The target is ribonuclease PH from Cryobacterium, possibly just one domain of it. The site is a stretch of strands and loops with a helix alongside, and the binder is a 120-residue nanobody.

Target sequence: MNKRAVLKKIRDAAKARGLDYREVELTNHTGIVVGETRSTIGRHSEVAEGTARAFYKQFEKELGKGWWR

Starting nanobody: EVQLVESGGGLVQPGGSLRLSCTTSTSIFRLYGMGWYRQAPGKQRELVASISGIGDTNYADSMKGRFTISRDNARNTVFLEMNNLTTEDTAVYYCNAEIFDRGLRPYEYWGQGTQVTVSS

In silico complex, binder last:
């Protein structure tokens, strides 16, 4: 999957809920914040589907159970 | 403030294997992006492999297929399995951790390094 598409999906869902979405570039990773939740993902442009799902699940507290479906 | 302690280095013959470990002292280990770097004598420090908090990995091209990075979030530990070693893999290997704070300020931490020597 395309990393930009994964991040856009999170950003759009956060916007829809009035939550702040922010990105932080680290040396080897991209940091992502939605509300009170932080996470890191690799800097590669392609994301395995299982990795994308795991990443989406980290934000369920902020975006709702199963929000990416 | 985060301390990184590497172990598992040593002397090994060409073709041999080693497993490096790096343990951290933080309660928020899962938020860290972790990595292994190495520095051979007279050379610049270079990335070997990195792994995100959710297990997303990246490898330097020359290490693909021979080295595997992994992490155990329950034990605050990141590993580097090194197989089919050659003398060109001789270096000090450093554990690296990167994170950002709630103000979005980035931080980077380094271990003191563990020596790997590949010699017949």
């Amino acid at each position: 999957m395309n990393k930009r598409a994964v991040l856009k999906k999170i950003r759009d869902a956060a916007k829809a809920r009035g939550l702040d979405y922010r990105e932080v570039e680290l040396t080897n990773h991209t940091g992502i914040v939605v509300g009170e939740t932080r996470s890191t993902i690799g800097r590669h442009s392609e994301v395995a589907e299982g990795t994308a799902r795991a990443f989406y699940k980290q934000f369920e507290k902020e975006l709702g159970k199963g929000w990416w479906r | 403030e985060v301390q990184l302690v590497e172990s598992g280095g040593g002397l090994v013959q060409p073709g041999g294997s080693l497993r490096l470990s790096c343990t951290t002292s933080t309660s928020i280990f899962r938020l860290y992006g972790m990595g292994w770097y190495r520095q051979a004598p007279g050379k610049q420090r270079e990335l070997v492999a990195s792994i995100s908090g959710i297990g997303d990995t990246n490898y330097a091209d020359s290490m693909k297929g021979r080295f595997t990075i992994s992490r155990d979030n329950a034990r605050n530990t990141v590993f580097l399995e090194m197989n089919n070693l050659t003398t060109e893999d001789t270096a000090v290997y450093y554990c690296n951790a990167e994170i950002f704070d709630r103000g979005l300020r980035p931080y980077e931490y380094w271990g003191q390094g563990t020596q790997v020597t590949v010699s017949s």

Every structure and verdict here comes from computation, and none from an assay. Numbering runs sequentially along each chain, with no antibody scheme, and each step changes the incumbent, meaning the best design so far.

At the start, CDR3 lies across the target's strands, with binder F100 among target V24, L26, G31, V33 and R38, while binder E98 hydrogen-bonds to the target's T27–H29 loop. CDR2 reaches from that loop to the helix, and framework residues meet target N28.

In the first step, R102L+L104G behaves as an improved binder in the model and becomes the incumbent. Binder R102 sat near the like-charged target R38. Leucine instead rests against target E36 and R38 and makes a backbone hydrogen bond to target R22. G104 gives up most of the old contact with target R22 and V24. Relief of charge repulsion is a plausible cause, though the two changes aren't separated.

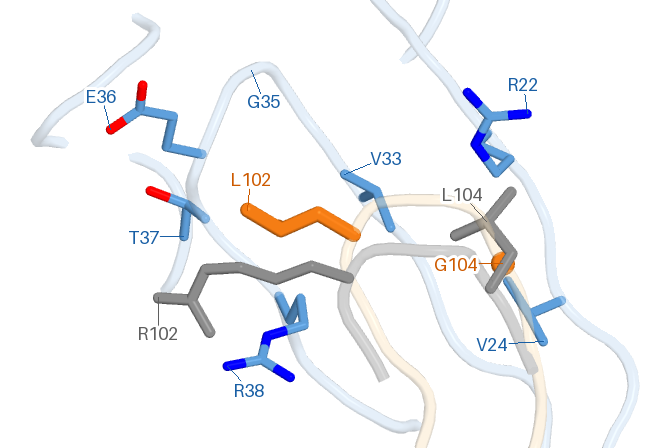
R102L+L104G near target R22, V24, E36 and R38, with old side chains gray, new ones orange and target residues blue. Only one of the repeated predictions is pictured each time, with dashes for its possible hydrogen bonds; only those that persist from model to model count as bonds in the text.

The F100N+G104F variant is predicted to lose a great deal of affinity. The model cannot place it reliably, so there are no new contacts to read. Binder F100 covered a broad, mostly nonpolar patch that a small, polar asparagine would probably fill poorly, but F104 may share the blame.

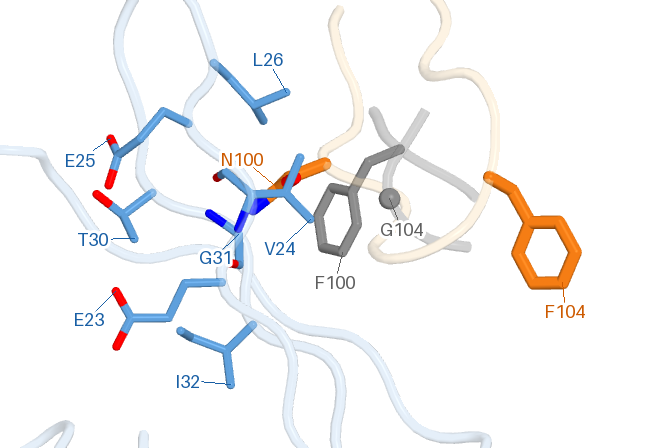
F100N+G104F laid onto the incumbent's pose, near target V24, L26, G31 and I32.

Summary for G33Y+I51H: a large predicted setback. The tyrosine reaches target N28, H29 and T40, where glycine hardly made contact. However, binder positions 51 and 52 lose their backbone hydrogen bonds to target H29, and binder L47 and S50 leave target N28. The added bulk may push CDR2 off the loop.

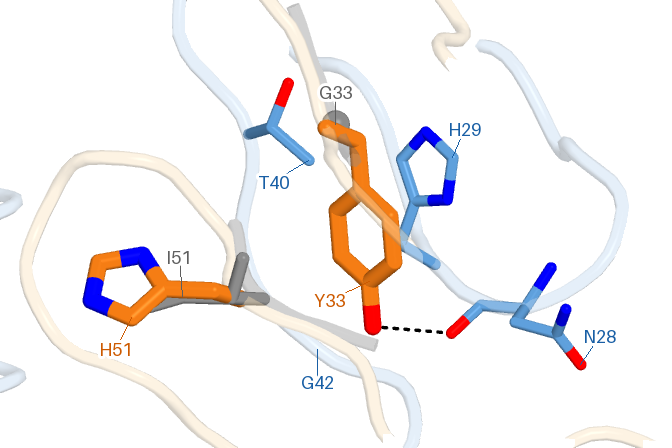
G33Y+I51H beside target N28, H29, T40 and G42.

I54F+G104H comes out as a badly compromised binder in the prediction. Binder F54 extends the isoleucine's contact with target F55 and Q58 to I41, T51 and A54, and binder H104 hydrogen-bonds to target R22. Meanwhile binder S52 slips off target T40 and I41, and binder F100 off target I32, so the larger residues may disturb their neighbors' fit.

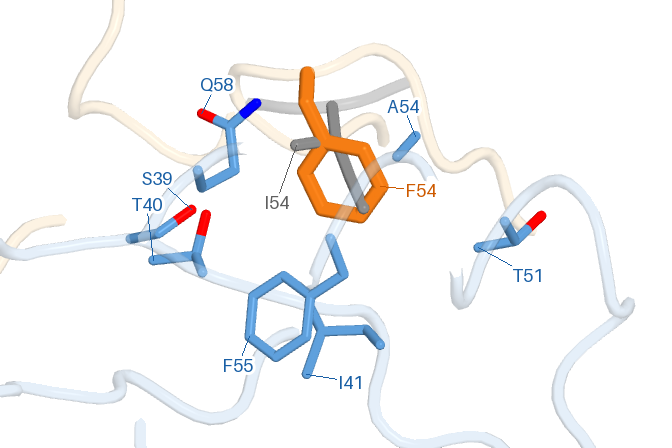
I54F among target I41, T51, A54, F55 and Q58.

S52P+L102E is expected to bind much more weakly. Proline has no backbone NH, and the hydrogen bond from binder position 52 to target H29 disappears, as does binder D56's to target G42. Binder E102 touches target R38 without forming a salt bridge and loses the leucine's contacts with target R22 and E36.

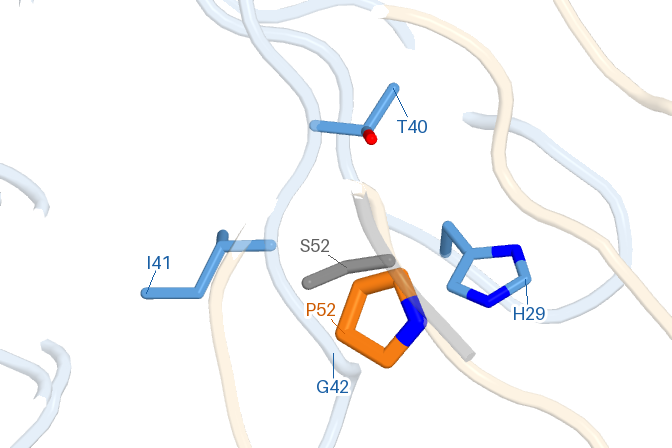
S52P beside target H29, T40, I41 and G42.

For Y32V+T57E, the computed result is a setback. Binder positions 32 and 57 only graze target T40 and H44, respectively, both before and after. The contacts don't explain this loss.

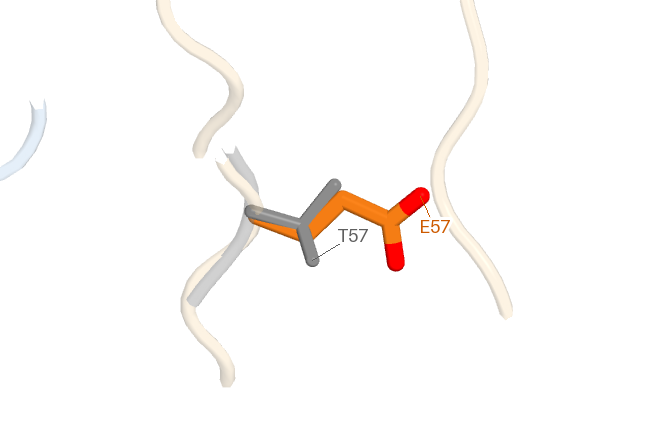
T57E, with no target residue close enough to be drawn.

Variant G33M+I54F behaves as a far poorer binder in the model. The methionine settles against target H29 and T40, and the phenylalanine again spreads over the helix, but binder I51 and S52 lose their backbone bonds to target H29. Both larger residues at binder position 33 coincide with this damage, which suggests that glycine leaves needed room.

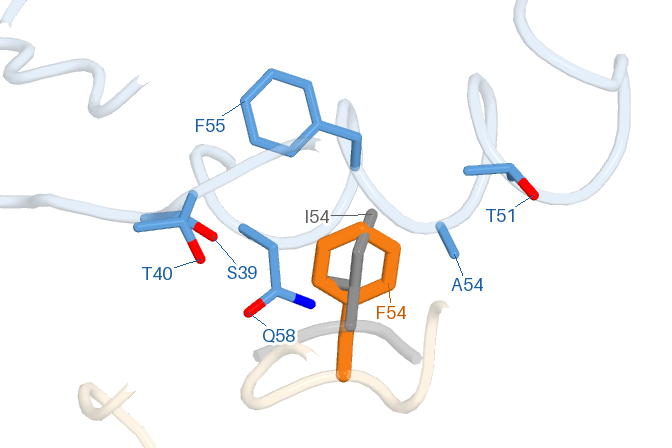
I54F against target T51, A54, F55 and Q58.

The I51Q+E98D variant is predicted to lose affinity sharply. Binder Q51 keeps the backbone bond to target H29. Binder D98 still bonds to the backbone of target T27 and N28, but drops the glutamate's bonds to H29. Aspartate, one carbon shorter, probably can't span the whole loop.

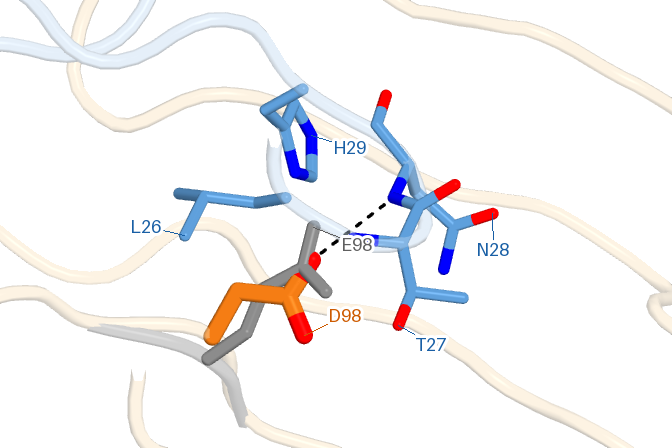
E98D next to target L26, T27, N28 and H29.

Summary for L31F+I54V+I99V+G103R: a predicted improvement, and all four changes carry forward. Binder F31 stays on target R38, where a flat ring can suit arginine, and adds a backbone bond to target T40. The smaller binder V54 keeps target F55 and Q58 while adding I41 and A54. Binder positions 99 and 103 remain peripheral, and binder E98 gains a bond to target N28. No single change can take the credit.

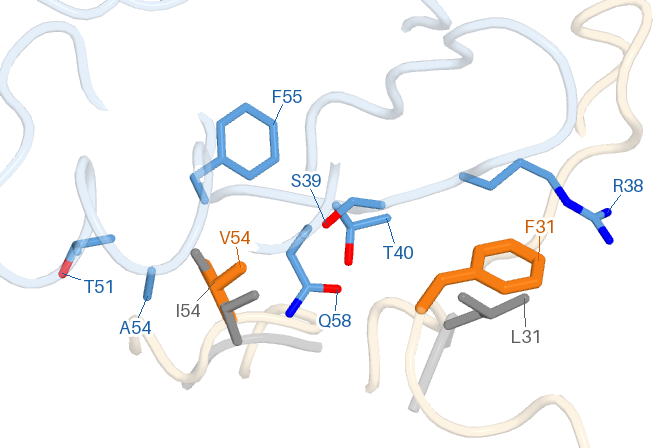
I54V and L31F near target R38, T40, A54, F55 and Q58.

I28D+G53A is modelled as an improved binder and takes over as the incumbent. Binder A53 keeps the glycine's backbone bond to target T40 and now also sits against that residue. Binder Y32 gains a backbone bond there too, though binder V54 leaves target I41. Binder D28, like the isoleucine, only brushes target R38, so any help from its charge is conjecture.

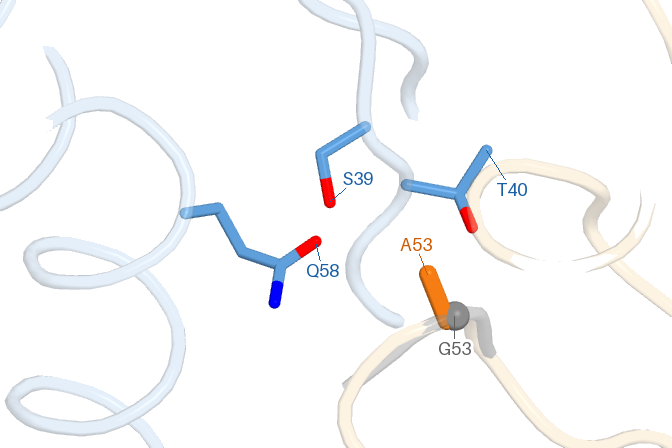
G53A beside target S39, T40 and Q58.

A53R+G104D is expected to give up much of the incumbent's affinity. Binder R53 adds a hydrogen bond to target Q58, and binder D104 forms salt bridges with target R22 and R38, where glycine had little contact. Yet binder F31 loses its bond to target T40, and binder E98 its bonds to target N28 and the H29 backbone. The new polar contacts seem to come at the expense of established ones.

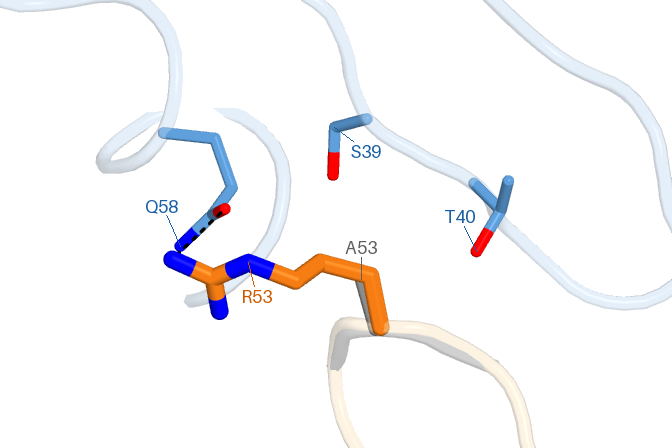
A53R near target S39, T40 and Q58.

For S52T+F100R, the prediction is a large setback. No trustworthy binding pose emerges. Arginine would put a positive charge on the phenylalanine's nonpolar patch, next to target R38, which is a likely problem. Threonine also adds a branch where binder S52 met target H29 and I41.

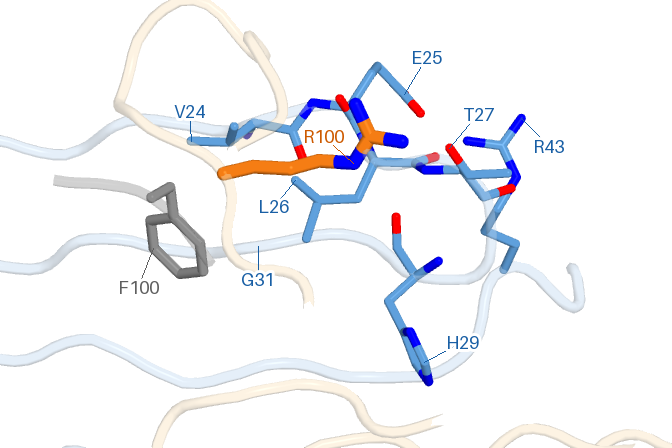
F100R laid onto the incumbent's pose, near target V24, L26, H29 and G31.

Variant F31Q+D56W behaves as a heavily compromised binder in the model. Binder Q31 retains the phenylalanine's contacts and adds a hydrogen bond to target R38. Binder W56 spreads from target I41 to T51, but loses the aspartate's bond to the target G42 backbone, and binder Y32 lets go of target T40. Broader coverage apparently doesn't make up for these bonds.

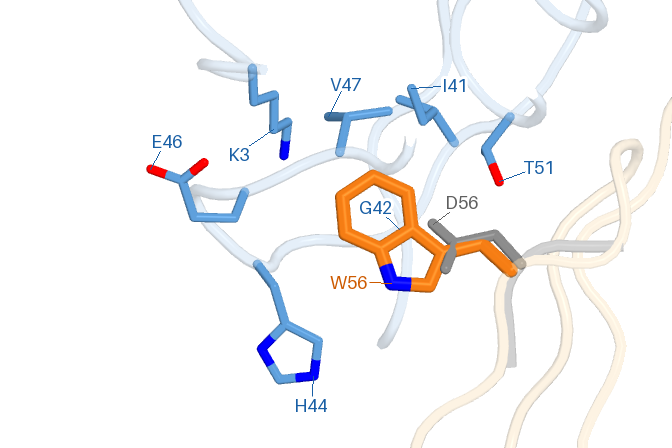
D56W among target I41, G42, H44, E46, V47 and T51.

The R30Y+Y32R+V54Y+D56E variant is predicted to lose affinity by a wide margin. Binder position 30 loses its faint contact with target Q58, and binder R32 lacks the tyrosine's backbone bond to target T40. Binder Y54 keeps target A54 and F55 but not Q58, while binder E56 keeps the bond to target G42 but leaves T51. These losses may simply add up.

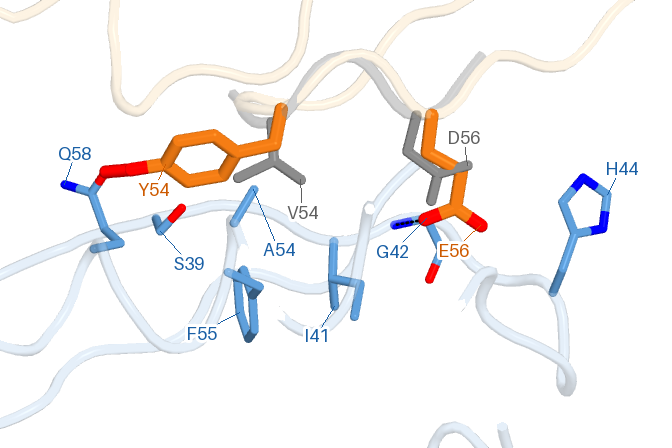
V54Y and D56E near target G42, A54, F55 and Q58.

Summary for F31E+V54H+N58H+F100I: a large computed setback. Binder E31 gains a salt bridge to target R38, and binder H54 a hydrogen bond to target Q58. However, binder H58 loses the asparagine's bond to target H44, and binder D56 its bond to target G42. Binder I100 holds the nonpolar patch but no longer lies against target R38 and T40, perhaps for lack of the ring's reach.

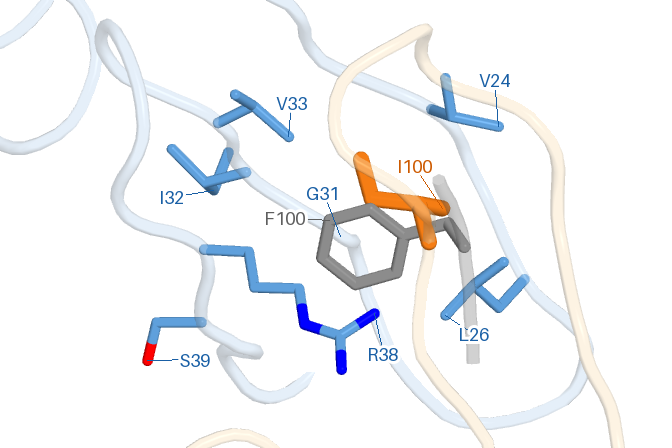
F100I among target V24, L26, G31, I32, V33 and R38.

S50N+S52Y+E98Q+G104N is modelled as a much weaker binder. Binder N50 stays on target N28, and binder N104 picks up target V24. Binder Y52 touches more of the target, but both it and binder I51 lose their backbone bonds to target H29. Binder Q98 keeps only the bonds to the target T27 and N28 backbone, suggesting that a neutral amide is a poor substitute for the carboxylate.

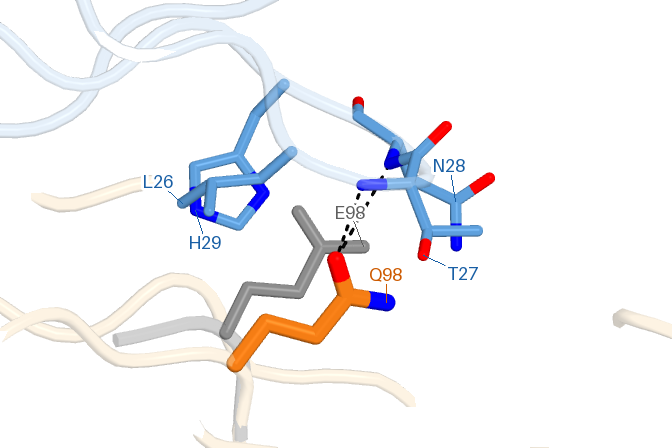
E98Q beside target L26, T27, N28 and H29.

The best design overall carries I28D+L31F+G53A+I54V+I99V+R102L+G103R+L104G. It is predicted to bind far better than the start, with a confidently modelled interface.

Final nanobody: EVQLVESGGGLVQPGGSLRLSCTTSTSDFRFYGMGWYRQAPGKQRELVASISAVGDTNYADSMKGRFTISRDNARNTVFLEMNNLTTEDTAVYYCNAEVFDLRGRPYEYWGQGTQVTVSS

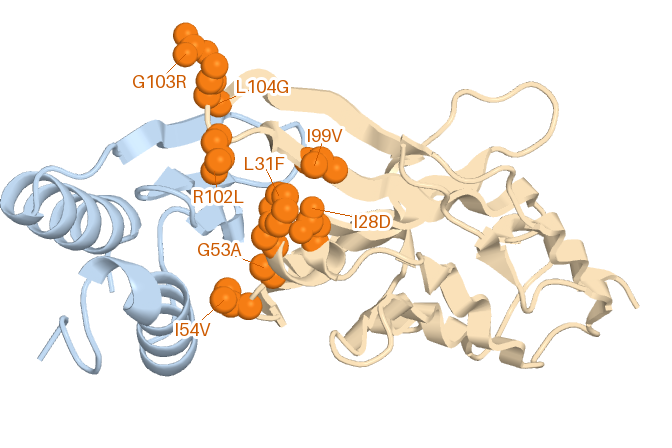
The whole final complex, with the target pale blue, the binder pale orange and side chains that differ from the start as orange spheres.

Since changes always came in groups, the preference at each position is an inference. The predictions favor phenylalanine at binder position 100, covering the patch around target V24, L26 and V33, and glutamate at binder 98, spanning target T27–H29. They favor small residues at binder 33 and 52, which preserve the backbone bonds to target H29, with framework Y37 and L47 on target N28. Elsewhere, the favored binder has F31 and L102 against target R38, A53 on target T40, a compact V54 on the helix, D56 and N58 bonding to target G42 and H44, and glycine at 104.

The predictions argue against polar or charged residues at binder 100, arginine at 102, rings at 54 and added bulk at 33, 52 or 104. Above all, they disfavor buying new contacts, even salt bridges, at the cost of the hydrogen bonds to target H29, T40 and G42.